Building a nanobody interface on a cysteine methyltransferase

The surface in question belongs to a cysteine methyltransferase from Chryseobacterium lacus. The binder covers parts of two helices and the loops beside them, a patch where greasy side chains sit among acids and bases. The binder is a nanobody, a single antibody domain that reaches its target mainly through three loops, CDR1, CDR2 and CDR3. Which side chains suit such a mixed surface?

No binding was measured here: the structures and the outcomes below all come from computation.

Target sequence: MDSLFNDQVYEIIRLIPNGRMTSYGAIAKAIGYPKHARHVGKALRFTEEDFPAHRVCNASGRITASCTRNFMGKLKKEGVEVKGNKILNFREVFWDPMIEIDVKENE
Starting nanobody: QVQLVESGGGSVQAGGSLRLSCAASGSISDFRIVGWFRQAPGKEREGVAALFPLLGYTYYANSVKGRFTVSLDNAKNTVYLQMNSLKPEDTALYYCAAADRTSRQVLNPDTYDYWGQGTQVTVSA

Here is the predicted structure of the unmutated complex.
Amino acid sequence: MDSLFNDQVYEIIRLIPNGRMTSYGAIAKAIGYPKHARHVGKALRFTEEDFPAHRVCNASGRITASCTRNFMGKLKKEGVEVKGNKILNFREVFWDPMIEIDVKENE
Amino acid sequence: QVQLVESGGGSVQAGGSLRLSCAASGSISDFRIVGWFRQAPGKEREGVAALFPLLGYTYYANSVKGRFTVSLDNAKNTVYLQMNSLKPEDTALYYCAAADRTSRQVLNPDTYDYWGQGTQVTVSA
Repeated sequence: MDSLFNDQVYEIIRLIPNGRMTSYGAIAKAIGYPKHARHVGKALRFTEEDFPAHRVCNASGRITASCTRNFMGKLKKEGVEVKGNKILNFREVFWDPMIEIDVKENE
Repeated sequence: QVQLVESGGGSVQAGGSLRLSCAASGSISDFRIVGWFRQAPGKEREGVAALFPLLGYTYYANSVKGRFTVSLDNAKNTVYLQMNSLKPEDTALYYCAAADRTSRQVLNPDTYDYWGQGTQVTVSA
């Protein structure tokens, strides 16, 4: 369960487009475990440097991960507006994996 | 070395059904995406359906939605394309394809790393 859960979390995160963000709760809901947002956060504690963990924050648009290997710098390069640990344009960049994994030919 | 082998093609009357199978030499669940493509003579290869084995999500081209269903049987290590309500326009060489990387562009042939040889589907009026 934990291994499969983590692998599904990572697969969804790899699908987040450049310049978009989602929340721990949205990921948990998309894989069928809507009450497991905390477990999504745990899965991201030890990800590799090239993994796009910087595209995930809490429901209020704040990055609360203890390891933030230049997350703000990566987000700024992607056009995401940040101040401290807060995503200022979170509503505009929000990517809902339950709705938007839908494949578009142009992307 | 990855090998994909399609089967189940054939000739059928319009309105009929066929089920295509795609078997892989390795585990199908190790791929990030598995897709079905088709190519009619004189036309470009087009995406038909795709599946994310780990997530179970499926996608379809608009021209086949409601008629075609892609599925995975992990026990048989096989991906299926169930084709119902077939039309002469569905006549094509059908390909199974798989990708090692995750992408949202699942109906784009450039996304895919491995390809089968194809199986012919012919739908007569």

Residues are numbered sequentially along each chain, not by an antibody scheme. On the target, the first helix offers D7, Q8, E11, I12, R14 and L15, the second offers A30 and I31, and a loop offers I101 to E105. Each round makes its replacements on the best design so far.

1. What happens when a CDR3 side chain at the rim gains a charge? Round 1 makes the replacements Q105R and T111V. Q105 only grazes the target's K104 and E107, and T111 has no steady contact.
Result: the pair is predicted to improve binding, and both replacements are carried forward. R105 now packs against E107, and the likely reason is attraction between opposite charges. V111 still touches nothing steadily, so its share is unknown.

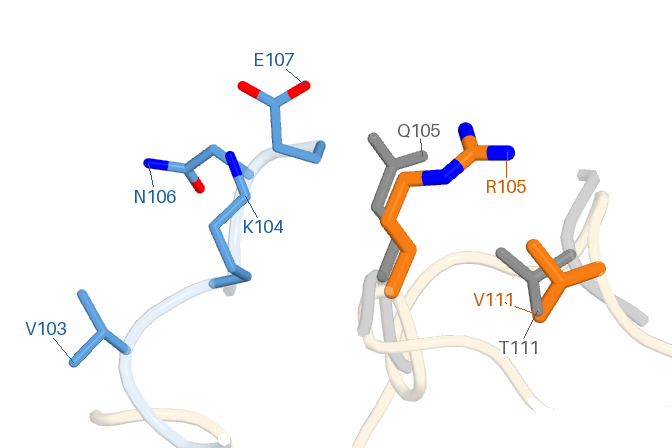
Q105R and T111V near the target's V103, K104, N106 and E107, with the old side chains gray, the new ones orange and the target's residues blue. The close-ups each come from a single predicted structure, whose polar contacts are dashed; a bond that most other predictions lack is treated as absent in the text.

2. How much depends on the charge in CDR1 and the ring in CDR2? Round 2 brings R32H and Y57D. R32 forms a salt bridge with the target's E11, though it also lies near the like-charged R14. The side chain of Y57 hydrogen-bonds to the backbone of A30, and its ring packs on I101.
Result: predicted affinity is far lower, and the best design so far stands. The model finds no pose it trusts, so there are no new contacts to read. One plausible cause is that D57 swaps a large ring for a small charged group beside I101, but H32 changed too.

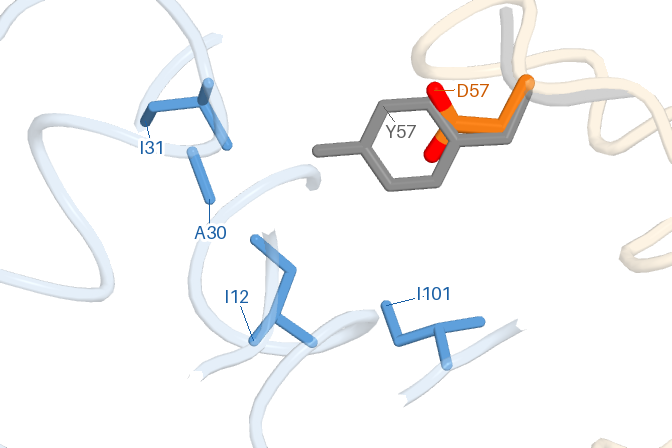
Y57D laid onto the earlier design's pose, near the target's I12, A30, I31 and I101.

3. Can a ring replace a leucine in the middle of CDR2? Round 3 combines L55Y with T102K and R105K in CDR3. L55 packs on Q8, E11 and I12; T102 hydrogen-bonds to E11 and also packs on R14 and L15; R105 packs on E107.
Result: the predicted effect is strongly negative, and nothing is kept. Again the model commits to no placement. Tyrosine is bulkier than leucine and may not fit the same space, but three changes at once leave the blame shared.

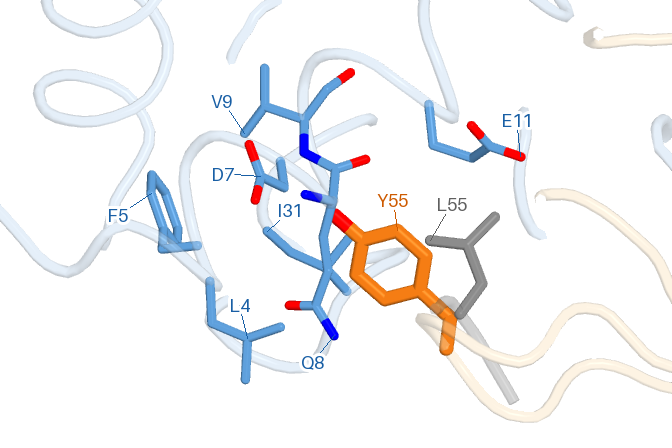
L55Y laid onto the earlier design's pose, near the target's L4, F5, D7, Q8, V9, E11 and I31.

4. What if T102 loses its hydroxyl but keeps its approximate size? Round 4 tests T102V alongside F52M in CDR2. T102 bonds to E11 and packs on E11, R14 and L15, while F52 packs on L15 and I101.
Result: binding is predicted to be impaired, so the best design so far is unchanged. M52 keeps both of its neighbors. V102 still packs on E11 and L15 but loses R14 and the hydrogen bond, which a valine side chain cannot make. That loss is the likelier cause.

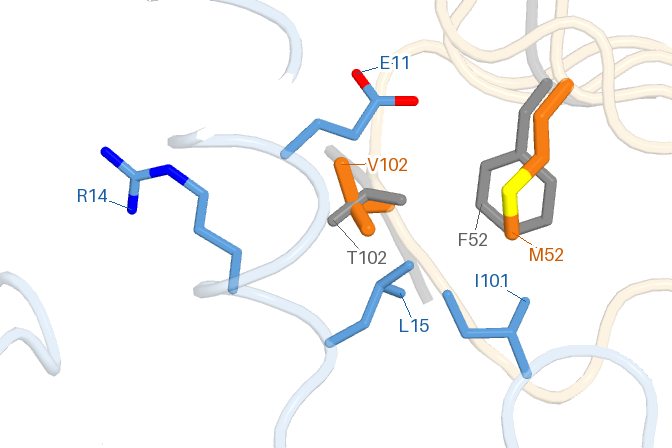
T102V and F52M near the target's E11, R14, L15 and I101.

5. Does tyrosine at 55 fare differently in other company? Round 5 repeats L55Y, now with R105V. L55 still lies against Q8, E11 and I12, and R105 against E107.
Result: predicted affinity drops by a large margin, and neither replacement is kept. No reliable pose emerges. Tyrosine's extra bulk is once more a reasonable suspect, although V105 also gives up the charge that faced E107.

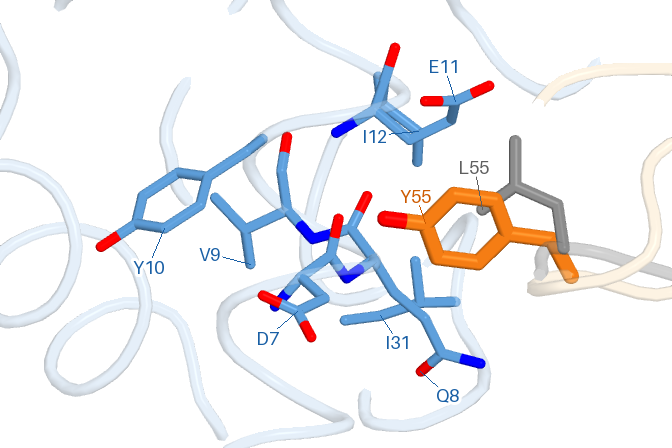
L55Y laid onto the earlier design's pose, near the target's D7, Q8, V9, Y10, E11, I12 and I31.

6. Could a stiffer residue serve at 102, with a smaller one at 52? Round 6 makes T102P and F52L. T102 supplies the hydrogen bond to E11 and packs on R14 and L15 as well; F52 rests on L15 and I101.
Result: the pair is predicted to bind less well, and the earlier design is retained. P102 keeps E11 and R14 but not L15, and L52 only brushes L15. Proline's side chain cannot hydrogen-bond to E11, which probably costs something; the smaller L52 may add to it.

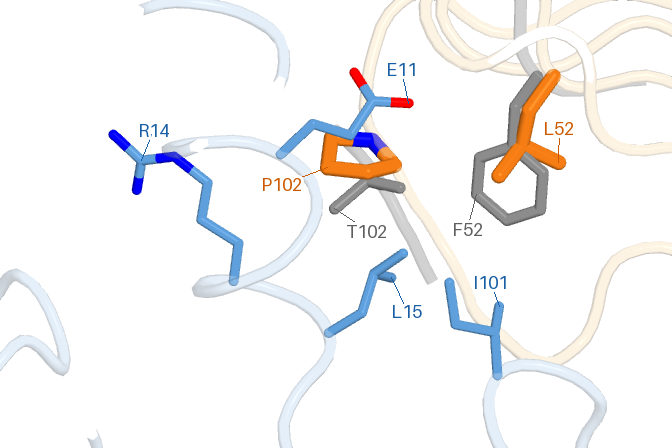
T102P and F52L near the target's E11, R14, L15 and I101.

7. Are the two arginines of CDR1 and CDR3 replaceable? Round 7 changes both, with R32Y and R104V. R32 makes the salt bridge to E11. The side chain of R104 hydrogen-bonds to the backbone of L15 and packs on L15 and P17.
Result: the model expects much weaker binding, and both arginines stay. It offers no dependable pose. Neither newcomer carries a positive charge, and valine cannot make the hydrogen bond to L15, so lost polar contacts are a fair guess. Which arginine matters more cannot be told.

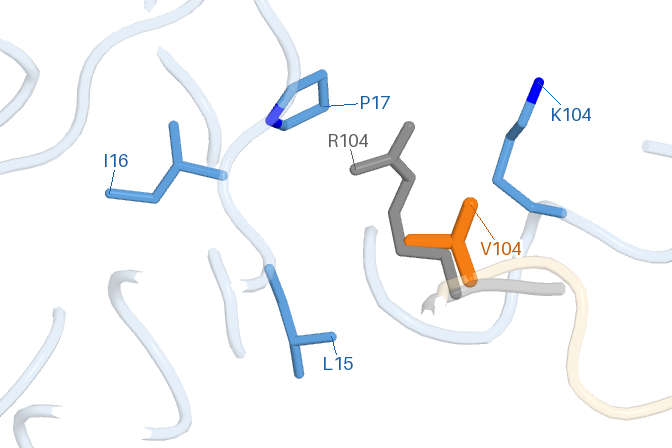
R104V laid onto the earlier design's pose, near the target's L15, I16, P17 and K104.

8. What if three positions become smaller, more flexible or more rigid together? Round 8 combines I33A in CDR1, Y57M in CDR2 and V106P in CDR3. I33 and V106 have no steady target contact; Y57 bonds to the backbone of A30 and packs on I101.
Result: the trio is predicted to improve binding, and all three are carried forward. M57 gives up the hydrogen bond but packs on I12 and A30, while P106 now packs on I101 and D102. Elsewhere, F52 loses L15 and T102 loses R14. The new greasy contacts may outweigh these losses, though no single replacement can claim the gain.

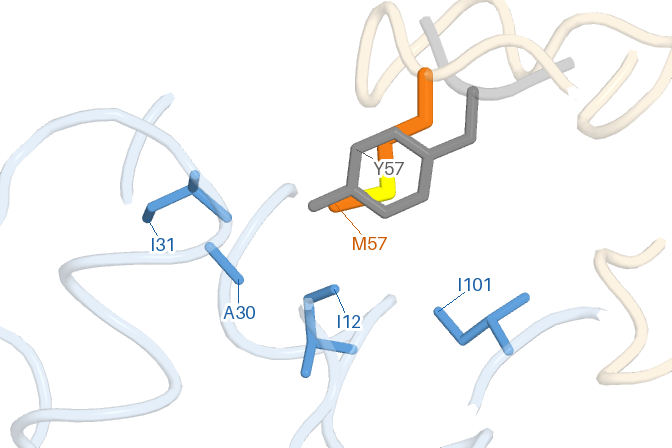
Y57M near the target's I12, A30, I31 and I101.

9. Would a small polar residue do at 104? Round 9 pairs R104S with R32Y. R104 holds the backbone of L15 through its side chain, packs on L15, P17 and W95, and shares a backbone-to-backbone hydrogen bond with D102. R32 keeps its salt bridge to E11.
Result: the predicted effect is negative and large, and the best design so far remains. The new pose is not trustworthy. Serine is far shorter than arginine and probably cannot cover the same surface, but the loss of R32 is an equally open explanation.

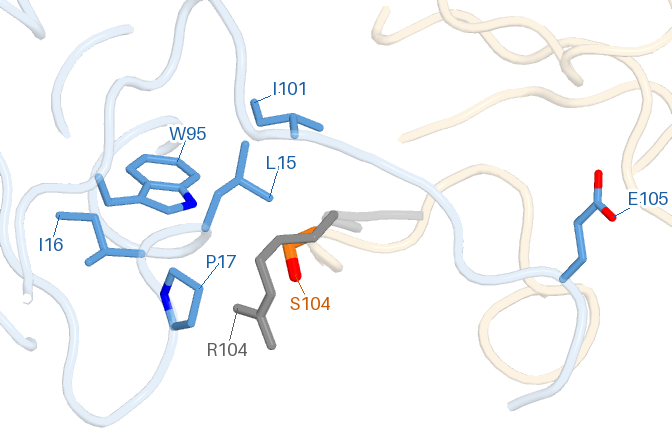
R104S near the target's L15, I16, P17, W95, I101 and E105.

10. Could a long charged side chain work at 55, near an acid? Round 10 introduces L55R and P106F. L55 packs on Q8, E11 and I12, and P106 on I101 and D102.
Result: predicted affinity falls steeply, and both replacements are dropped. No confident placement results. R55 might have attracted E11, but a charged group is a poor partner for greasy I12, and that may count for more. The larger F106 could also be at fault.

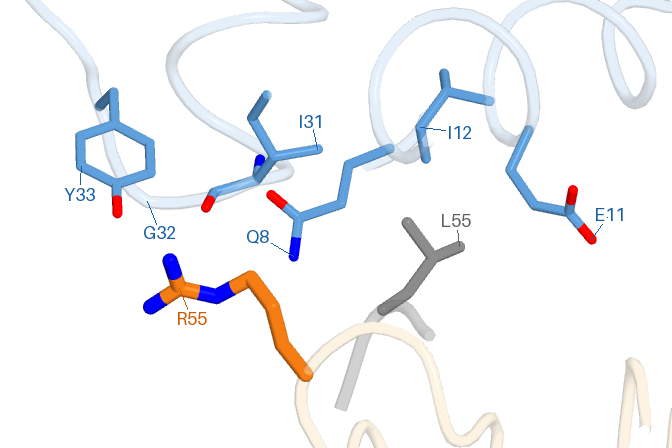
L55R laid onto the earlier design's pose, near the target's Q8, E11, I12, I31, G32 and Y33.

11. Can histidine stand in for T102 while valine replaces a tyrosine? Round 11 makes T102H and Y59V. T102 bonds to E11 and packs on E11 and L15; Y59, in CDR2, packs on I101 and D102.
Result: binding is predicted to be impaired, and the best design so far holds. H102 still bonds to E11 and packs on R14, but V59 only skims I101 and D102. F52, M57 and R105 each gain a contact, yet these do not rescue the design. The missing ring at 59 is the likelier weakness.

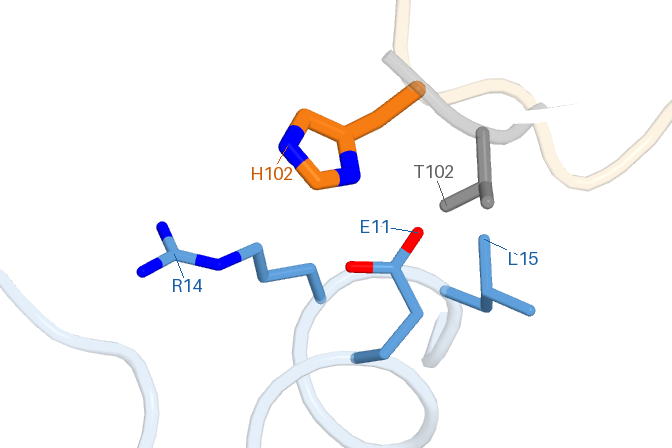
T102H near the target's E11, R14 and L15.

12. How does the leucine pair respond to a proline and a ring? Round 12 applies L54P, L55F and P106S. L54 packs on D7, Q8 and E11, and its backbone hydrogen-bonds to Q8; L55 covers Q8, E11 and I12; P106 covers I101 and D102.
Result: a much lower affinity is predicted, and none of the three is kept. The model settles on no pose. Proline restricts the backbone at the very residue whose backbone bonds to Q8, which may be part of the trouble, but the effects cannot be separated.

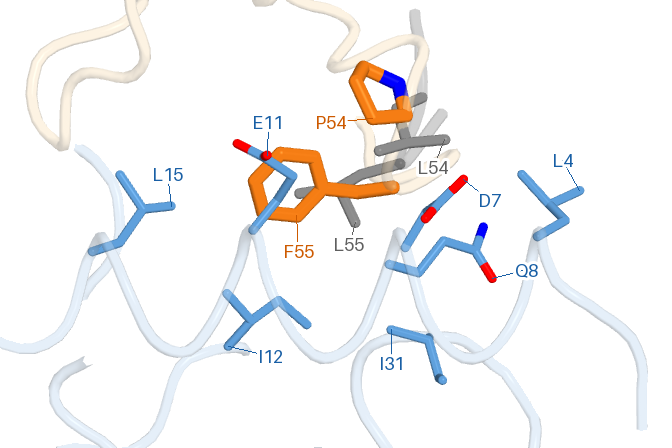
L55F and L54P near the target's L4, D7, Q8, E11, I12, L15 and I31.

13. What does an acid do beside E11? Round 13 tests T102D with Y59G. T102 bonds to E11 and packs on E11 and L15, and Y59 packs on I101 and D102.
Result: the prediction is far worse binding, so both originals stay. The pose shifts: D102 of the binder sits near like-charged E11, G59 barely reaches V103, and P106 loses I101 and D102. Repulsion between the two acids probably contributes, along with the missing tyrosine.

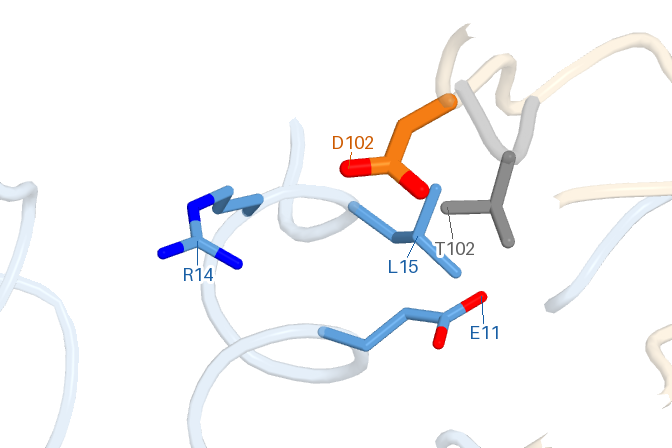
T102D near the target's E11, R14 and L15.

14. Does leucine's exact shape matter, or only its greasiness? Round 14 makes L55I and L54Y, plus R105S. L54 packs on D7, Q8 and E11 with its backbone bond to Q8, L55 packs on Q8, E11 and I12, and R105 now has no steady contact.
Result: binding is predicted to suffer badly, and the leucines remain. No pose earns confidence. Since R105 had little contact to lose, suspicion falls on the leucine pair, where a larger ring or a differently branched chain may fit poorly.

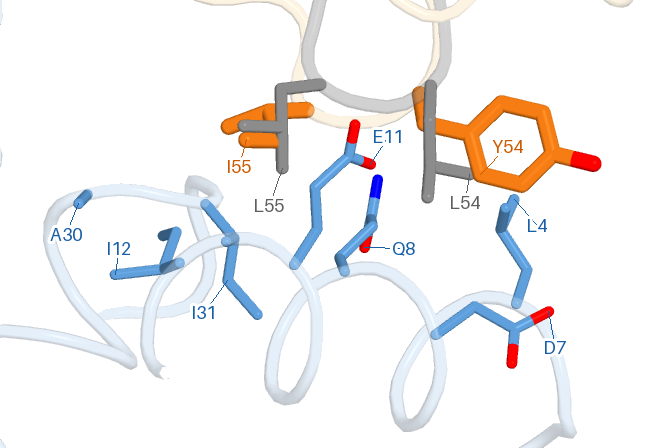
L55I and L54Y near the target's L4, D7, Q8, E11, I12, A30 and I31.

15. And a purely greasy ring at 54? Round 15 makes L54F and P106S. L54 has the contacts just described, and P106 packs on I101 and D102.
Result: predicted affinity is again far lower, and the best design so far is unchanged. Yet F54 keeps every contact of L54, including the backbone bond, and adds L4. S106, smaller and more polar, only grazes I101 and D102. That loss may contribute, but the contacts do not explain so large a drop.

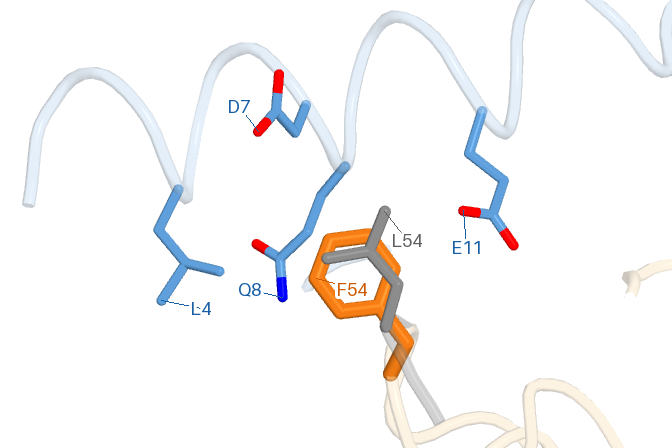
L54F near the target's L4, D7, Q8 and E11.

16. Can smaller polar changes be absorbed at three contact points? Round 16 combines R32Q, T102S and P106D. R32 has its salt bridge to E11, T102 its hydrogen bond to E11, and P106 its packing on I101 and D102.
Result: the predicted effect is strongly negative, and all three are rejected. There is no pose to rely on. D106 would bring a negative charge toward the target's D102, a likely source of repulsion, while Q32 can no longer form a salt bridge. The shares remain unknown.

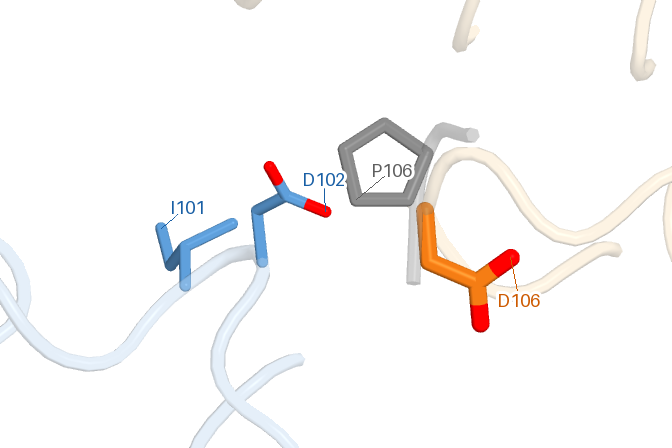
P106D laid onto the earlier design's pose, near the target's I101 and D102.

17. What if 52 is trimmed while its CDR3 neighbor in sequence to T102 grows? Round 17 makes F52L and S103Q. F52 packs on I101, and S103 barely meets L15 and I101.
Result: the pair is predicted to improve binding, and both replacements are carried forward. L52 and Q103 themselves touch little. The gains lie elsewhere: M57 packs on I101, T102 on R14, and the backbone of R105 bonds to that of I101. Perhaps the smaller L52 lets its neighbors settle closer, but the contacts do not prove it.

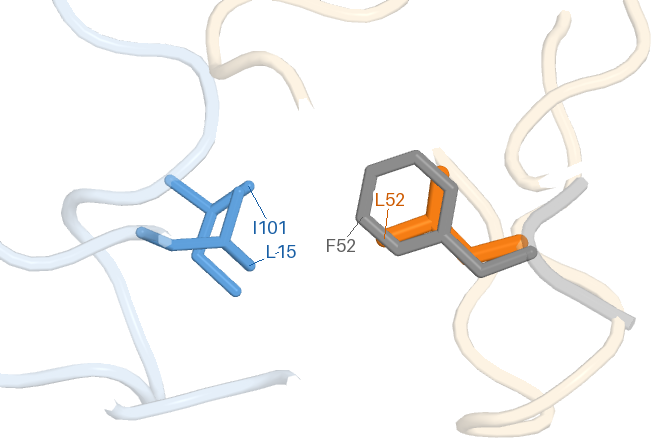
F52L near the target's L15 and I101.

The best design overall is the one from round 17. It carries I33A, F52L, Y57M, S103Q, Q105R, V106P and T111V, and is predicted to bind far better than the start.

Final nanobody: QVQLVESGGGSVQAGGSLRLSCAASGSISDFRAVGWFRQAPGKEREGVAALLPLLGMTYYANSVKGRFTVSLDNAKNTVYLQMNSLKPEDTALYYCAAADRTQRRPLNPDVYDYWGQGTQVTVSA

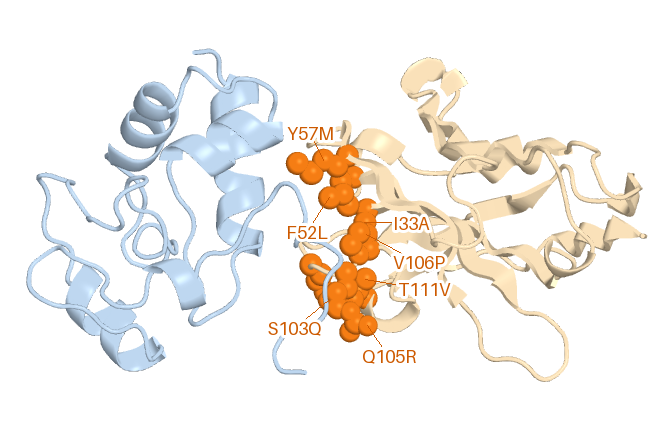
The whole final complex, with the target pale blue, the binder pale orange and the side chains that differ from the start shown as orange spheres.

So what does this target want from a binder? The predictions favor a positive charge facing E11, supplied by R32, and a small hydroxyl-bearing residue, T102, bonding to the same acid. Every replacement tried at either position did worse, though always in company. Against the first helix they favor leucine at both 54 and 55; rings, proline, arginine and isoleucine all appeared in losing combinations. R104 suits the edge near L15 and P17, where a long side chain can both hydrogen-bond and pack.

Around I101 and D102, the predictions favor Y59 for its ring, P106 for compact packing and M57 for flexible, greasy contact. Position 52 is more forgiving: leucine lost beside T102P but won beside S103Q. Arginine at 105 belongs to the best design, but its own contribution is never isolated.

What is best avoided? Acids facing E11 or D102, and the loss of R32's charge or Y59's ring, are the clearest risks. Because the replacements always came in groups, these remain leanings of a model, best tested one at a time.